Target, a MarR family transcriptional regulator from Gammaproteobacteria: MDNRLFFLINMVQRRMFNYADKACEEQLNASVSQMSALLYIAQHPGCFQKEIAAALALNKPAVTGLLGRMESNGLIQRTPSTEDARAMCLYPTESGNAKVEAIKPMITDLNLLIAEGFSDAEIKVVLRFLNTMMQRF

Starting design, a 66-residue minibinder: SKSLSESLKESLQEMLHFYFFMMAMAIDEARRNGASDEEIEEIRKTFEKTLKKFRKKIKKLLEKSQ

The two are predicted to dock like this:
């Protein structure tokens, strides 16, 4: 067995992250982190900033900076909470919802790129391998 | 300068955010292929198991670096 399997899987993951992050910046004017937070907010309208911090494992300065950039990009709007004086209720904007919809063709393009040059049978083997790894670890 | 512990924390956070993004992509692909709400929830639960492990590990590092 090629001893590089573990190394290559980890290196590919980092390359795919960098590719996805660049694609999000170029096509959506948003980072992968911003899109992740936006997806959470779109699924949980009115959620608190502390929920984003917990979901994305960010400390207070980091989540504050992330949400500030998202608001500046017109992706979310914030309303003070009466329940927690330090909490902001978060909602997607119309522009934010449009970016959530734009993810669909980006996912399609990424999957097409990953599978390019391989037969359906070869991809089925890769999927079985990856799904097995998901259970084994 | 940035410590090794802070570099590890940031790397784990990037992996968490990318993994969360990947879950959303897997769910969207499943929906486009006609998956039921129950099948979608199964995918979500599978990813959430790993996401919870990442959150716990990163939370410990955040508490150490405070």
């Amino acid at each position: 067995m090629d001893n590089r399997l573990f190394f290559l899987i980890n290196m590919v993951q980092r390359r795919m992250f960098n590719y996805a992050d660049k694609a999000c910046e170029e096509q959506l004017n948003a980072s992968v982190s911003q899109m992740s937070a936006l997806l959470y907010i779109a699924q949980h309208p009115g959620c608190f900033q502390k929920e984003i911090a917990a979901a994305l494992a960010l400390n207070k300065p980091a989540v504050t900076g992330l949400l500030g950039r998202m608001e500046s990009n017109g992706l979310i709007q914030r309303t003070p909470s009466t329940e927690d004086a330090r909490a902001m209720c978060l909602y997607p904007t119309e522009s934010g919802n449009a970016k959530v919809e734009a993810i669909k063709p980006m996912i399609t393009d990424l999957n097409l790129l990953i599978a390019e040059g391989f037969s359906d049978a070869e991809i089925k083997v890769v999927l079985r391998f990856l799904n097995t790894m998901m259970q084994r670890f | 300068s940035k410590s090794l512990s802070e570099s590890l924390k940031e790397s784990l956070q990037e992996m968490l955010h990318f993994y969360f993004f990947m879950m959303a992509m897997a769910i969207d692909e499943a929906r486009r292929n006609g998956a039921s709400d129950e099948e979608i929830e199964e995918i979500r639960k599978t990813f959430e198991k790993t996401l919870k492990k990442f959150r716990k590990k990163i939370k410990k590092l955040l508490e150490k670096s405070q």

The site was a largely helical, partly hydrophobic surface. The binder's first helix lay across it, with F18 against target M16 and F17, and F21 among target C24, V32, M35 and I103. Binder H17 hydrogen-bonded to target S33 and the backbone of L56, while D28, E29 and R32 reached target K104, N111 and T108, respectively. From the second helix, binder R55 and I58 met target A55 and A57. All structures and binding outcomes here were computed, with nothing measured experimentally.

## Candidate 1

E14→R with L16→E ranked far worse than the starting design, our first baseline. Binder E14 had touched target F17, and L16 had rested against target L56 and A57. The candidate could not be placed reliably. A carboxylate would suit that nonpolar patch poorly, but either mutation could have been responsible.

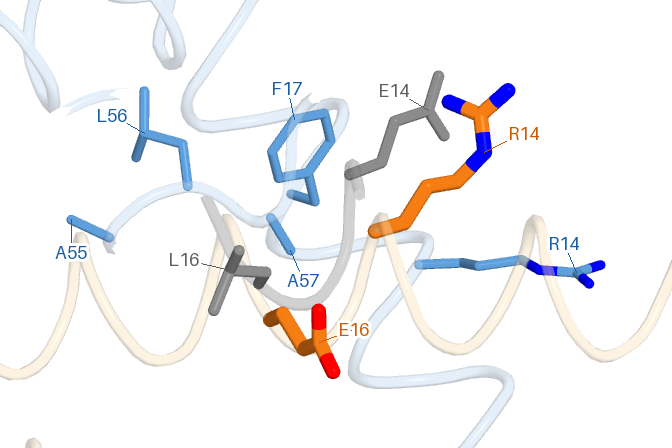
Binder E14→R and L16→E near target F17, L56 and A57, with old side chains gray, new ones orange and target residues blue. Here and below, any dashes link polar atoms that lie close in one sampled model; the text goes by what most predictions agree on, which may be fewer bonds.

## Candidate 2

F21→M with E29→L outperformed the baseline in silico, and both were carried forward. Binder M21 kept the ring's contacts with target V32 and I103, and traded C24 and M35 for L39. Binder L29 gave up the hydrogen bond to target N111 and found no steady partner. Flexible methionine may have fitted the hydrophobic pocket better, though its contribution was not isolated.

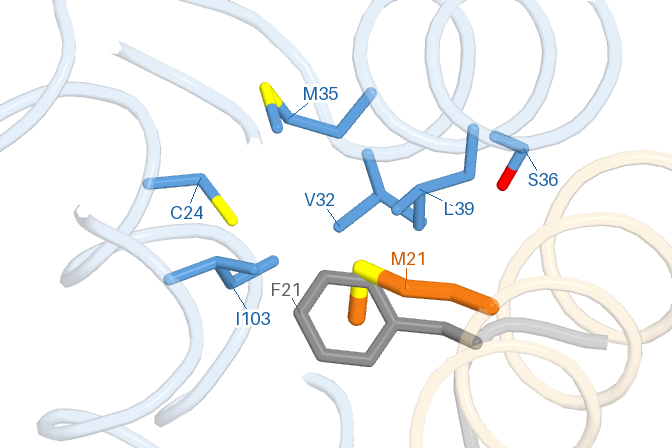
Binder F21→M among target C24, V32, M35, L39 and I103.

## Candidate 3

F18→P was predicted to weaken binding sharply. In the baseline, the binder's ring lay against target F17 and A20; with proline, no dependable binding mode emerged. Proline removes both the aromatic surface and a backbone amide hydrogen that the helix uses, and either loss could have mattered.

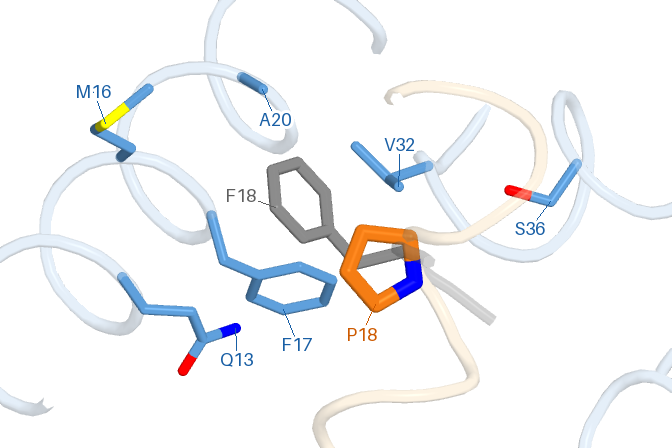
Binder F18→P beside target M16, F17 and A20.

## Candidate 4

With D28→E and R55→Y, predicted binding was much weaker. Binder D28 had formed a salt bridge with target K104, and R55 had hydrogen-bonded to the backbone of target A54 and A55. The new complex was too uncertain to read. Glutamate keeps the charge, so I suspected the tyrosine, which cannot reproduce arginine's array of donors.

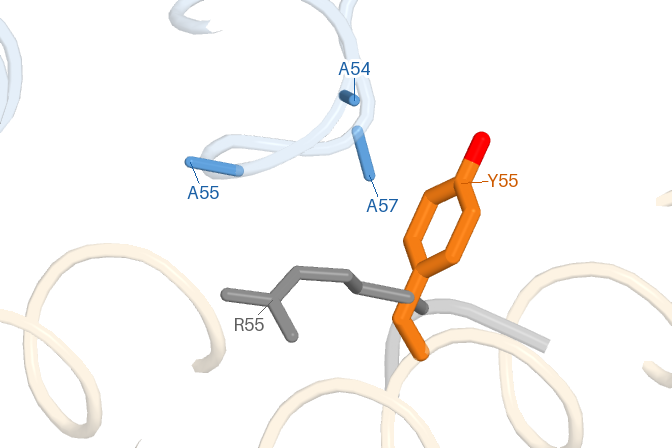
Binder R55→Y near target A54, A55 and A57.

## Candidate 5

M21→E with R32→A underperformed badly in silico. Binder M21 had sat among target V32, L39 and I103, while R32 lay against the like-charged target K104. No trustworthy pose remained. Burying a carboxylate among aliphatic side chains is costly, which plausibly outweighed any relief of repulsion.

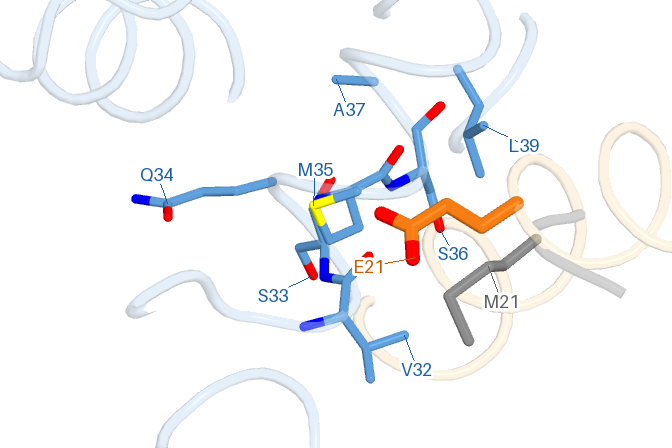
Binder M21→E, laid onto the earlier design's pose, near target V32, M35 and L39.

## Candidate 6

M21→Y ranked far worse, and the model no longer settled on an interface. Since phenylalanine had occupied the same pocket by target V32 and I103, ring size alone seemed an incomplete explanation. Tyrosine's hydroxyl may have lacked room or a hydrogen-bonding partner.

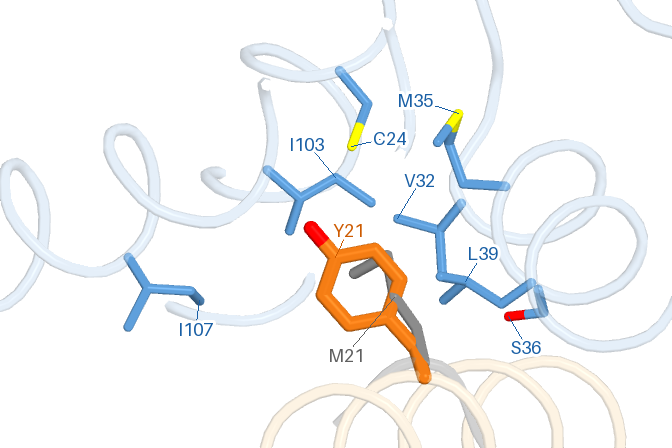
Binder M21→Y among target V32, M35, L39 and I103.

## Candidate 7

F18→N was expected to give a much weaker binder. The baseline's contacts with target F17 and A20 gave way to an uncertain placement. A small polar amide is a poor substitute for a phenyl ring, and this result suggested that proline's effect had involved more than the backbone.

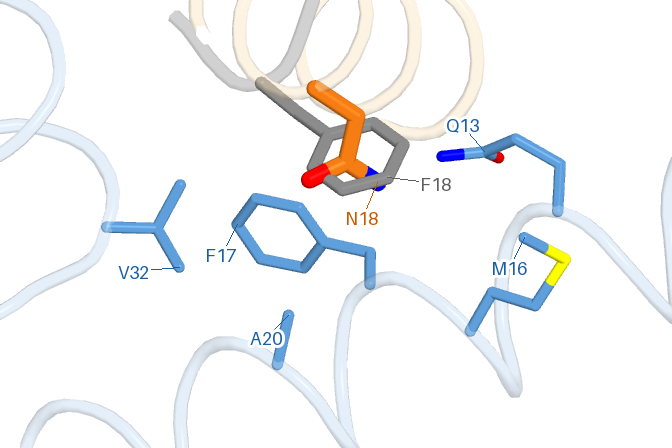
Binder F18→N beside target M16, F17 and A20.

## Candidate 8

H17→W underperformed in silico. The binder's histidine had nestled against target L56 and L58 while hydrogen-bonding to S33 and the L56 backbone. Tryptophan yielded no convincing pose. Its indole is bulkier and lacks histidine's acceptor nitrogen, so it probably could not satisfy this compact, partly polar niche.

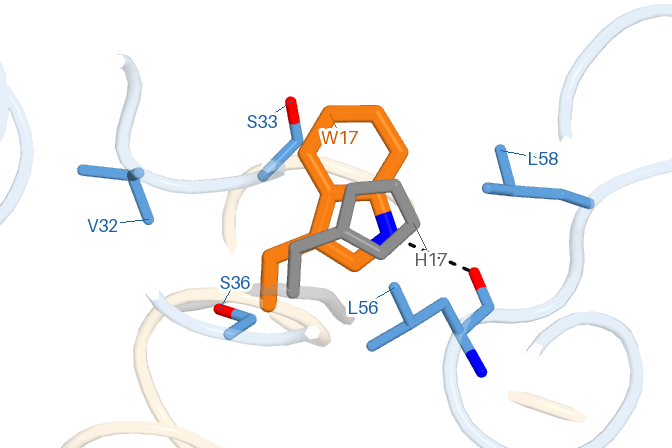
Binder H17→W near target S33, S36, L56 and L58.

## Candidate 9

For F18→N with T46→V, predicted binding was far weaker and the pose unresolved. Binder T46, in the second helix, had made no lasting target contact. Valine there did not compensate for removing the ring beside target F17 and A20, a loss that had been enough on its own.

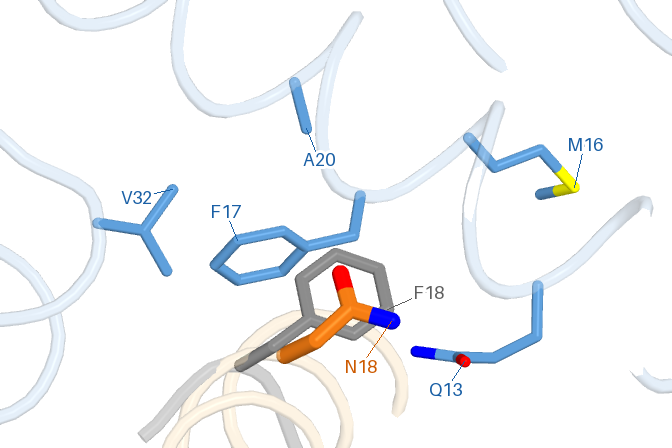
Binder F18→N near target Q13, F17 and A20.

## Candidate 10

F18→A with A24→T ranked worse, without a reliable placement. Alanine favors helices but would leave target F17 and A20 largely uncovered. Binder A24 had touched target L39, where a branched, polar threonine might also fit poorly. The two effects could not be separated.

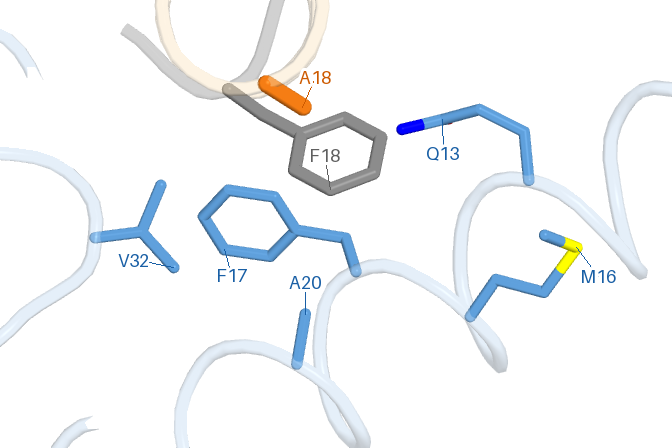
Binder F18→A beside target M16, F17 and A20.

## Candidate 11

M21→P with R32→E was predicted to weaken binding greatly, and the docking became uncertain. Glutamate could in principle have paired with target K104, where arginine had faced a like charge. Proline, however, would strain the binder's helix and withdraw the side chain that reached target V32, L39 and I103.

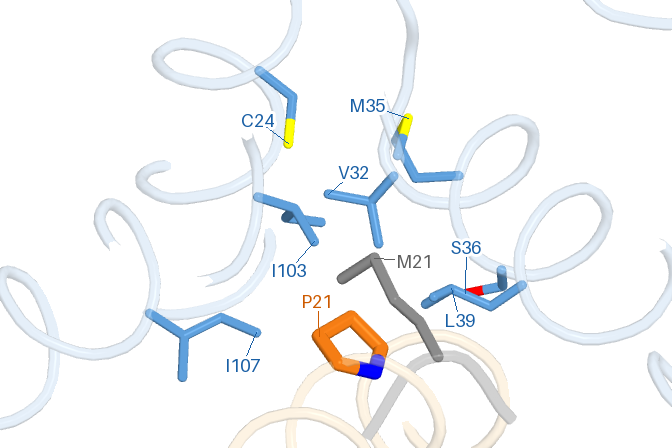
Binder M21→P among target V32, L39 and I103.

## Candidate 12

H17→W with T46→G was expected to make a weaker binder, and no clear pose was found. Binder position 46 had lacked a steady target partner, so the likeliest cause was again the loss of histidine's fit against target S33 and L56.

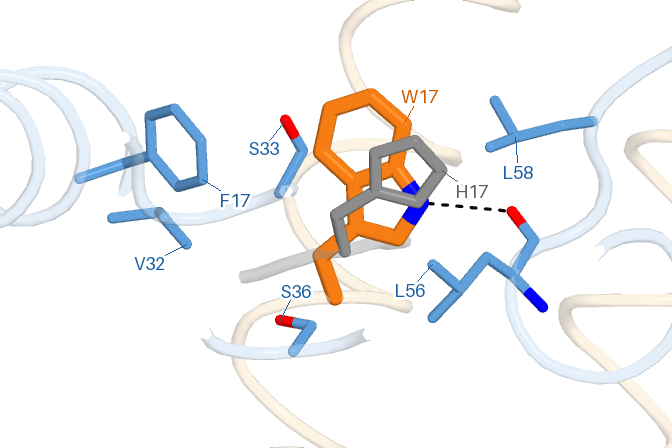
Binder H17→W near target S33, L56 and L58.

## Candidate 13

E14→P with F20→I left predicted binding about unchanged, and the baseline stood. Binder P14 still touched target F17. Binder I20 kept the ring's contact with target S36 but lost Y40 and L56, and the backbone hydrogen bond from binder H17 to target S36 disappeared. Either both mutations were neutral or their effects cancelled.

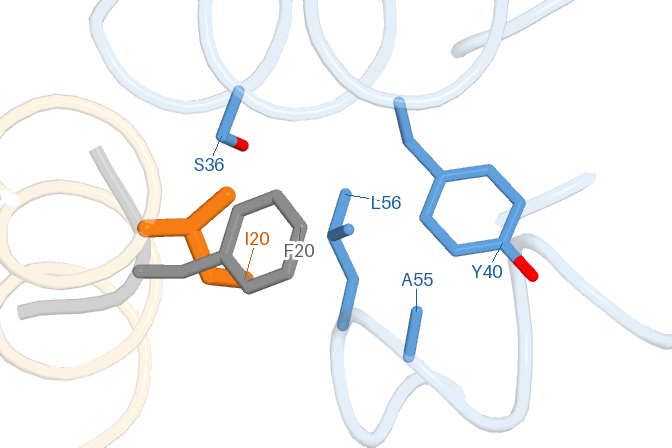
Binder F20→I near target S36, Y40 and L56.

## Candidate 14

With M21→K and R32→E, the design ranked far worse and lost its well-defined pose. Lysine resembles methionine in reach, but would bring a charge among target V32, L39 and I103. That seemed the likelier problem, although removing binder R32 from beside target K104 may have contributed.

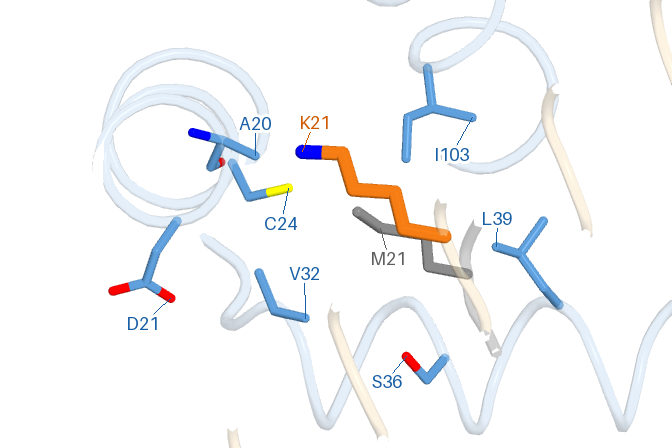
Binder M21→K, laid onto the earlier design's pose, near target V32, L39 and I103.

## Candidate 15

R32→A with R55→M underperformed heavily in silico, leaving the interface undetermined. Alanine could not reach target K104 as binder R32 had, and methionine's side chain cannot donate hydrogen bonds to the backbone of target A54 and A55. Both replacements of binder R55 had now ranked far worse, which implicated those bonds, though neither was tested alone.

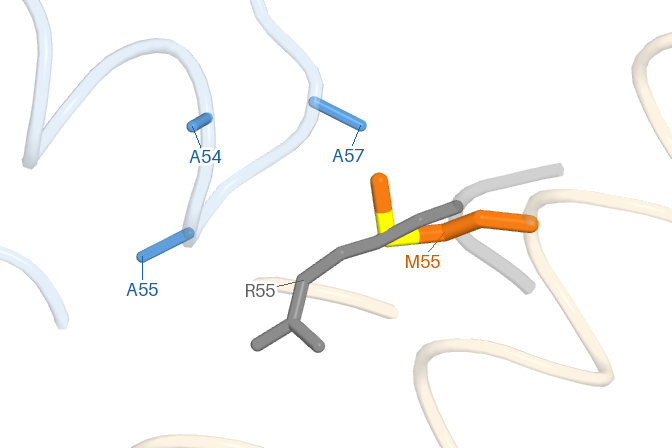
Binder R55→M, laid onto the earlier design's pose, near target A54, A55 and A57.

## Candidate 16

F20→I alone was predicted to strengthen binding substantially and joined the baseline. As before, binder I20 kept target S36 and lost Y40 and L56, while binder H17 lost its backbone bond to target S36. These losses did not explain the gain; perhaps the smaller side chain let the helix seat more comfortably. By comparison, E14→P had apparently cancelled the benefit in candidate 13, possibly by disturbing the helix.

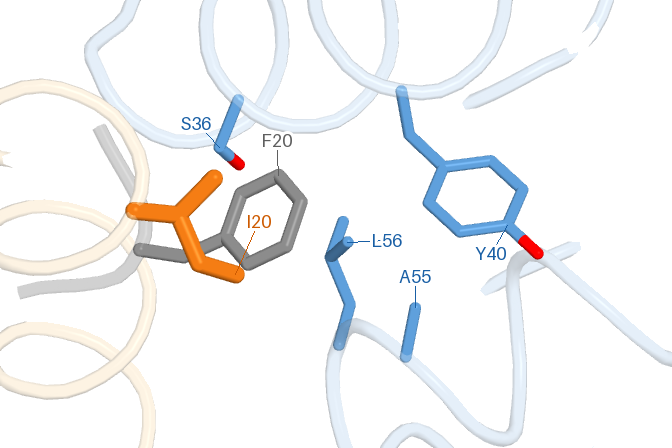
Binder F20→I beside target S36, Y40 and L56.

## Candidate 17

E14→G with M15→Q ranked about level with the baseline and was not kept. Binder E14 had touched target F17, and M15 had touched target Q13 and F17. Afterward, glycine only grazed F17 and glutamine only grazed Q13, suggesting that these contacts contributed little.

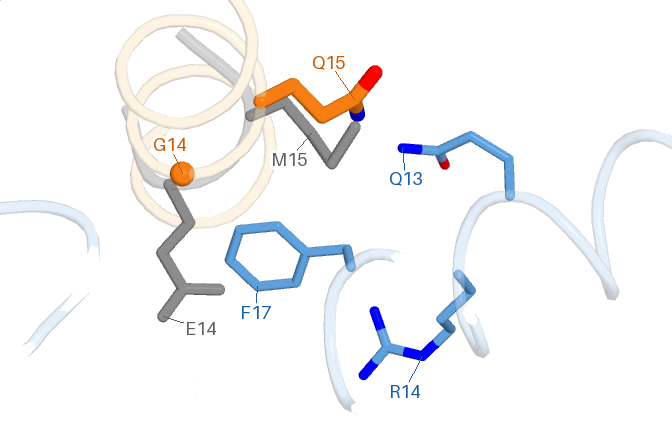
Binder E14→G and M15→Q near target Q13, R14 and F17.

## Candidate 18

With M25→V and D28→L, predicted binding was stronger, and both entered the baseline. Binder V25 kept methionine's contacts with target I103 and I107 but released K104. Binder L28 lay against that lysine as aspartate had, and L29 now joined it. The leucines may have covered the lysine's aliphatic stem while valine fitted the isoleucines, but neither mutation could be credited alone.

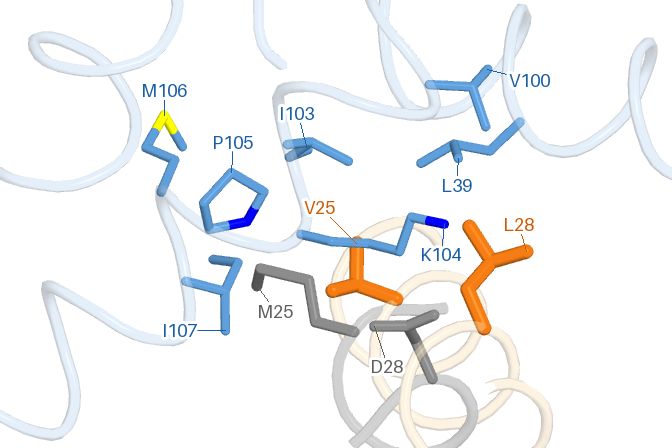
Binder M25→V and D28→L near target I103, K104 and I107.

## Candidate 19

E14→G alone made no appreciable difference in silico and was not retained. Binder E14 by now only brushed target F17, and glycine did the same, consistent with a dispensable side chain at the edge of the site.

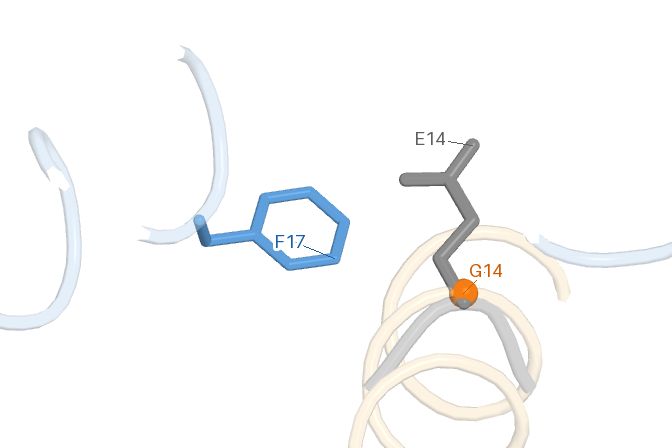
Binder E14→G beside target F17.

## The final design

Candidate 18 was the best overall, carrying F20→I, F21→M, M25→V, D28→L and E29→L. It ranked far better than the start, and its interface was predicted with confidence.

Final sequence: SKSLSESLKESLQEMLHFYIMMMAVAILLARRNGASDEEIEEIRKTFEKTLKKFRKKIKKLLEKSQ

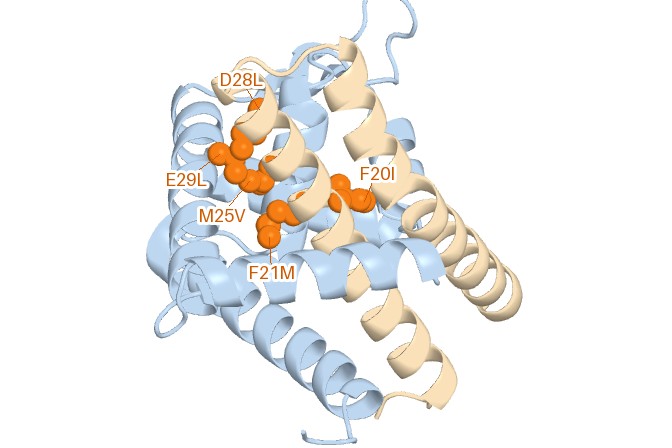
The whole final complex, with the target pale blue, the binder pale orange and side chains that differ from the start as orange spheres.

## What the target wanted

The predictions favored a hydrophobic helical face with a few precise polar contacts. At its center, they favored methionine at binder position 21, in the pocket of target C24, V32, M35, L39 and I103; phenylalanine at 18, against target F17 and A20; and compact histidine at 17, bonded to target S33 and the L56 backbone. Isoleucine was preferred to phenylalanine at binder position 20, beside target S36.

With less certainty, because the mutations came in pairs, they favored binder L16 by target L56 and A57, A24 by target L39, V25 by target I103 and I107, L28 and L29 along target K104, and R55 bonded to the backbone of target A55. Binder positions 14 and 15 looked more forgiving.

The predictions argued against tyrosine at binder position 21, small or polar residues at 18, tryptophan at 17 and proline within the contacting helix, and probably against charge at 16 or 21. Throughout, they seemed to reward a side chain's fit more than its bulk.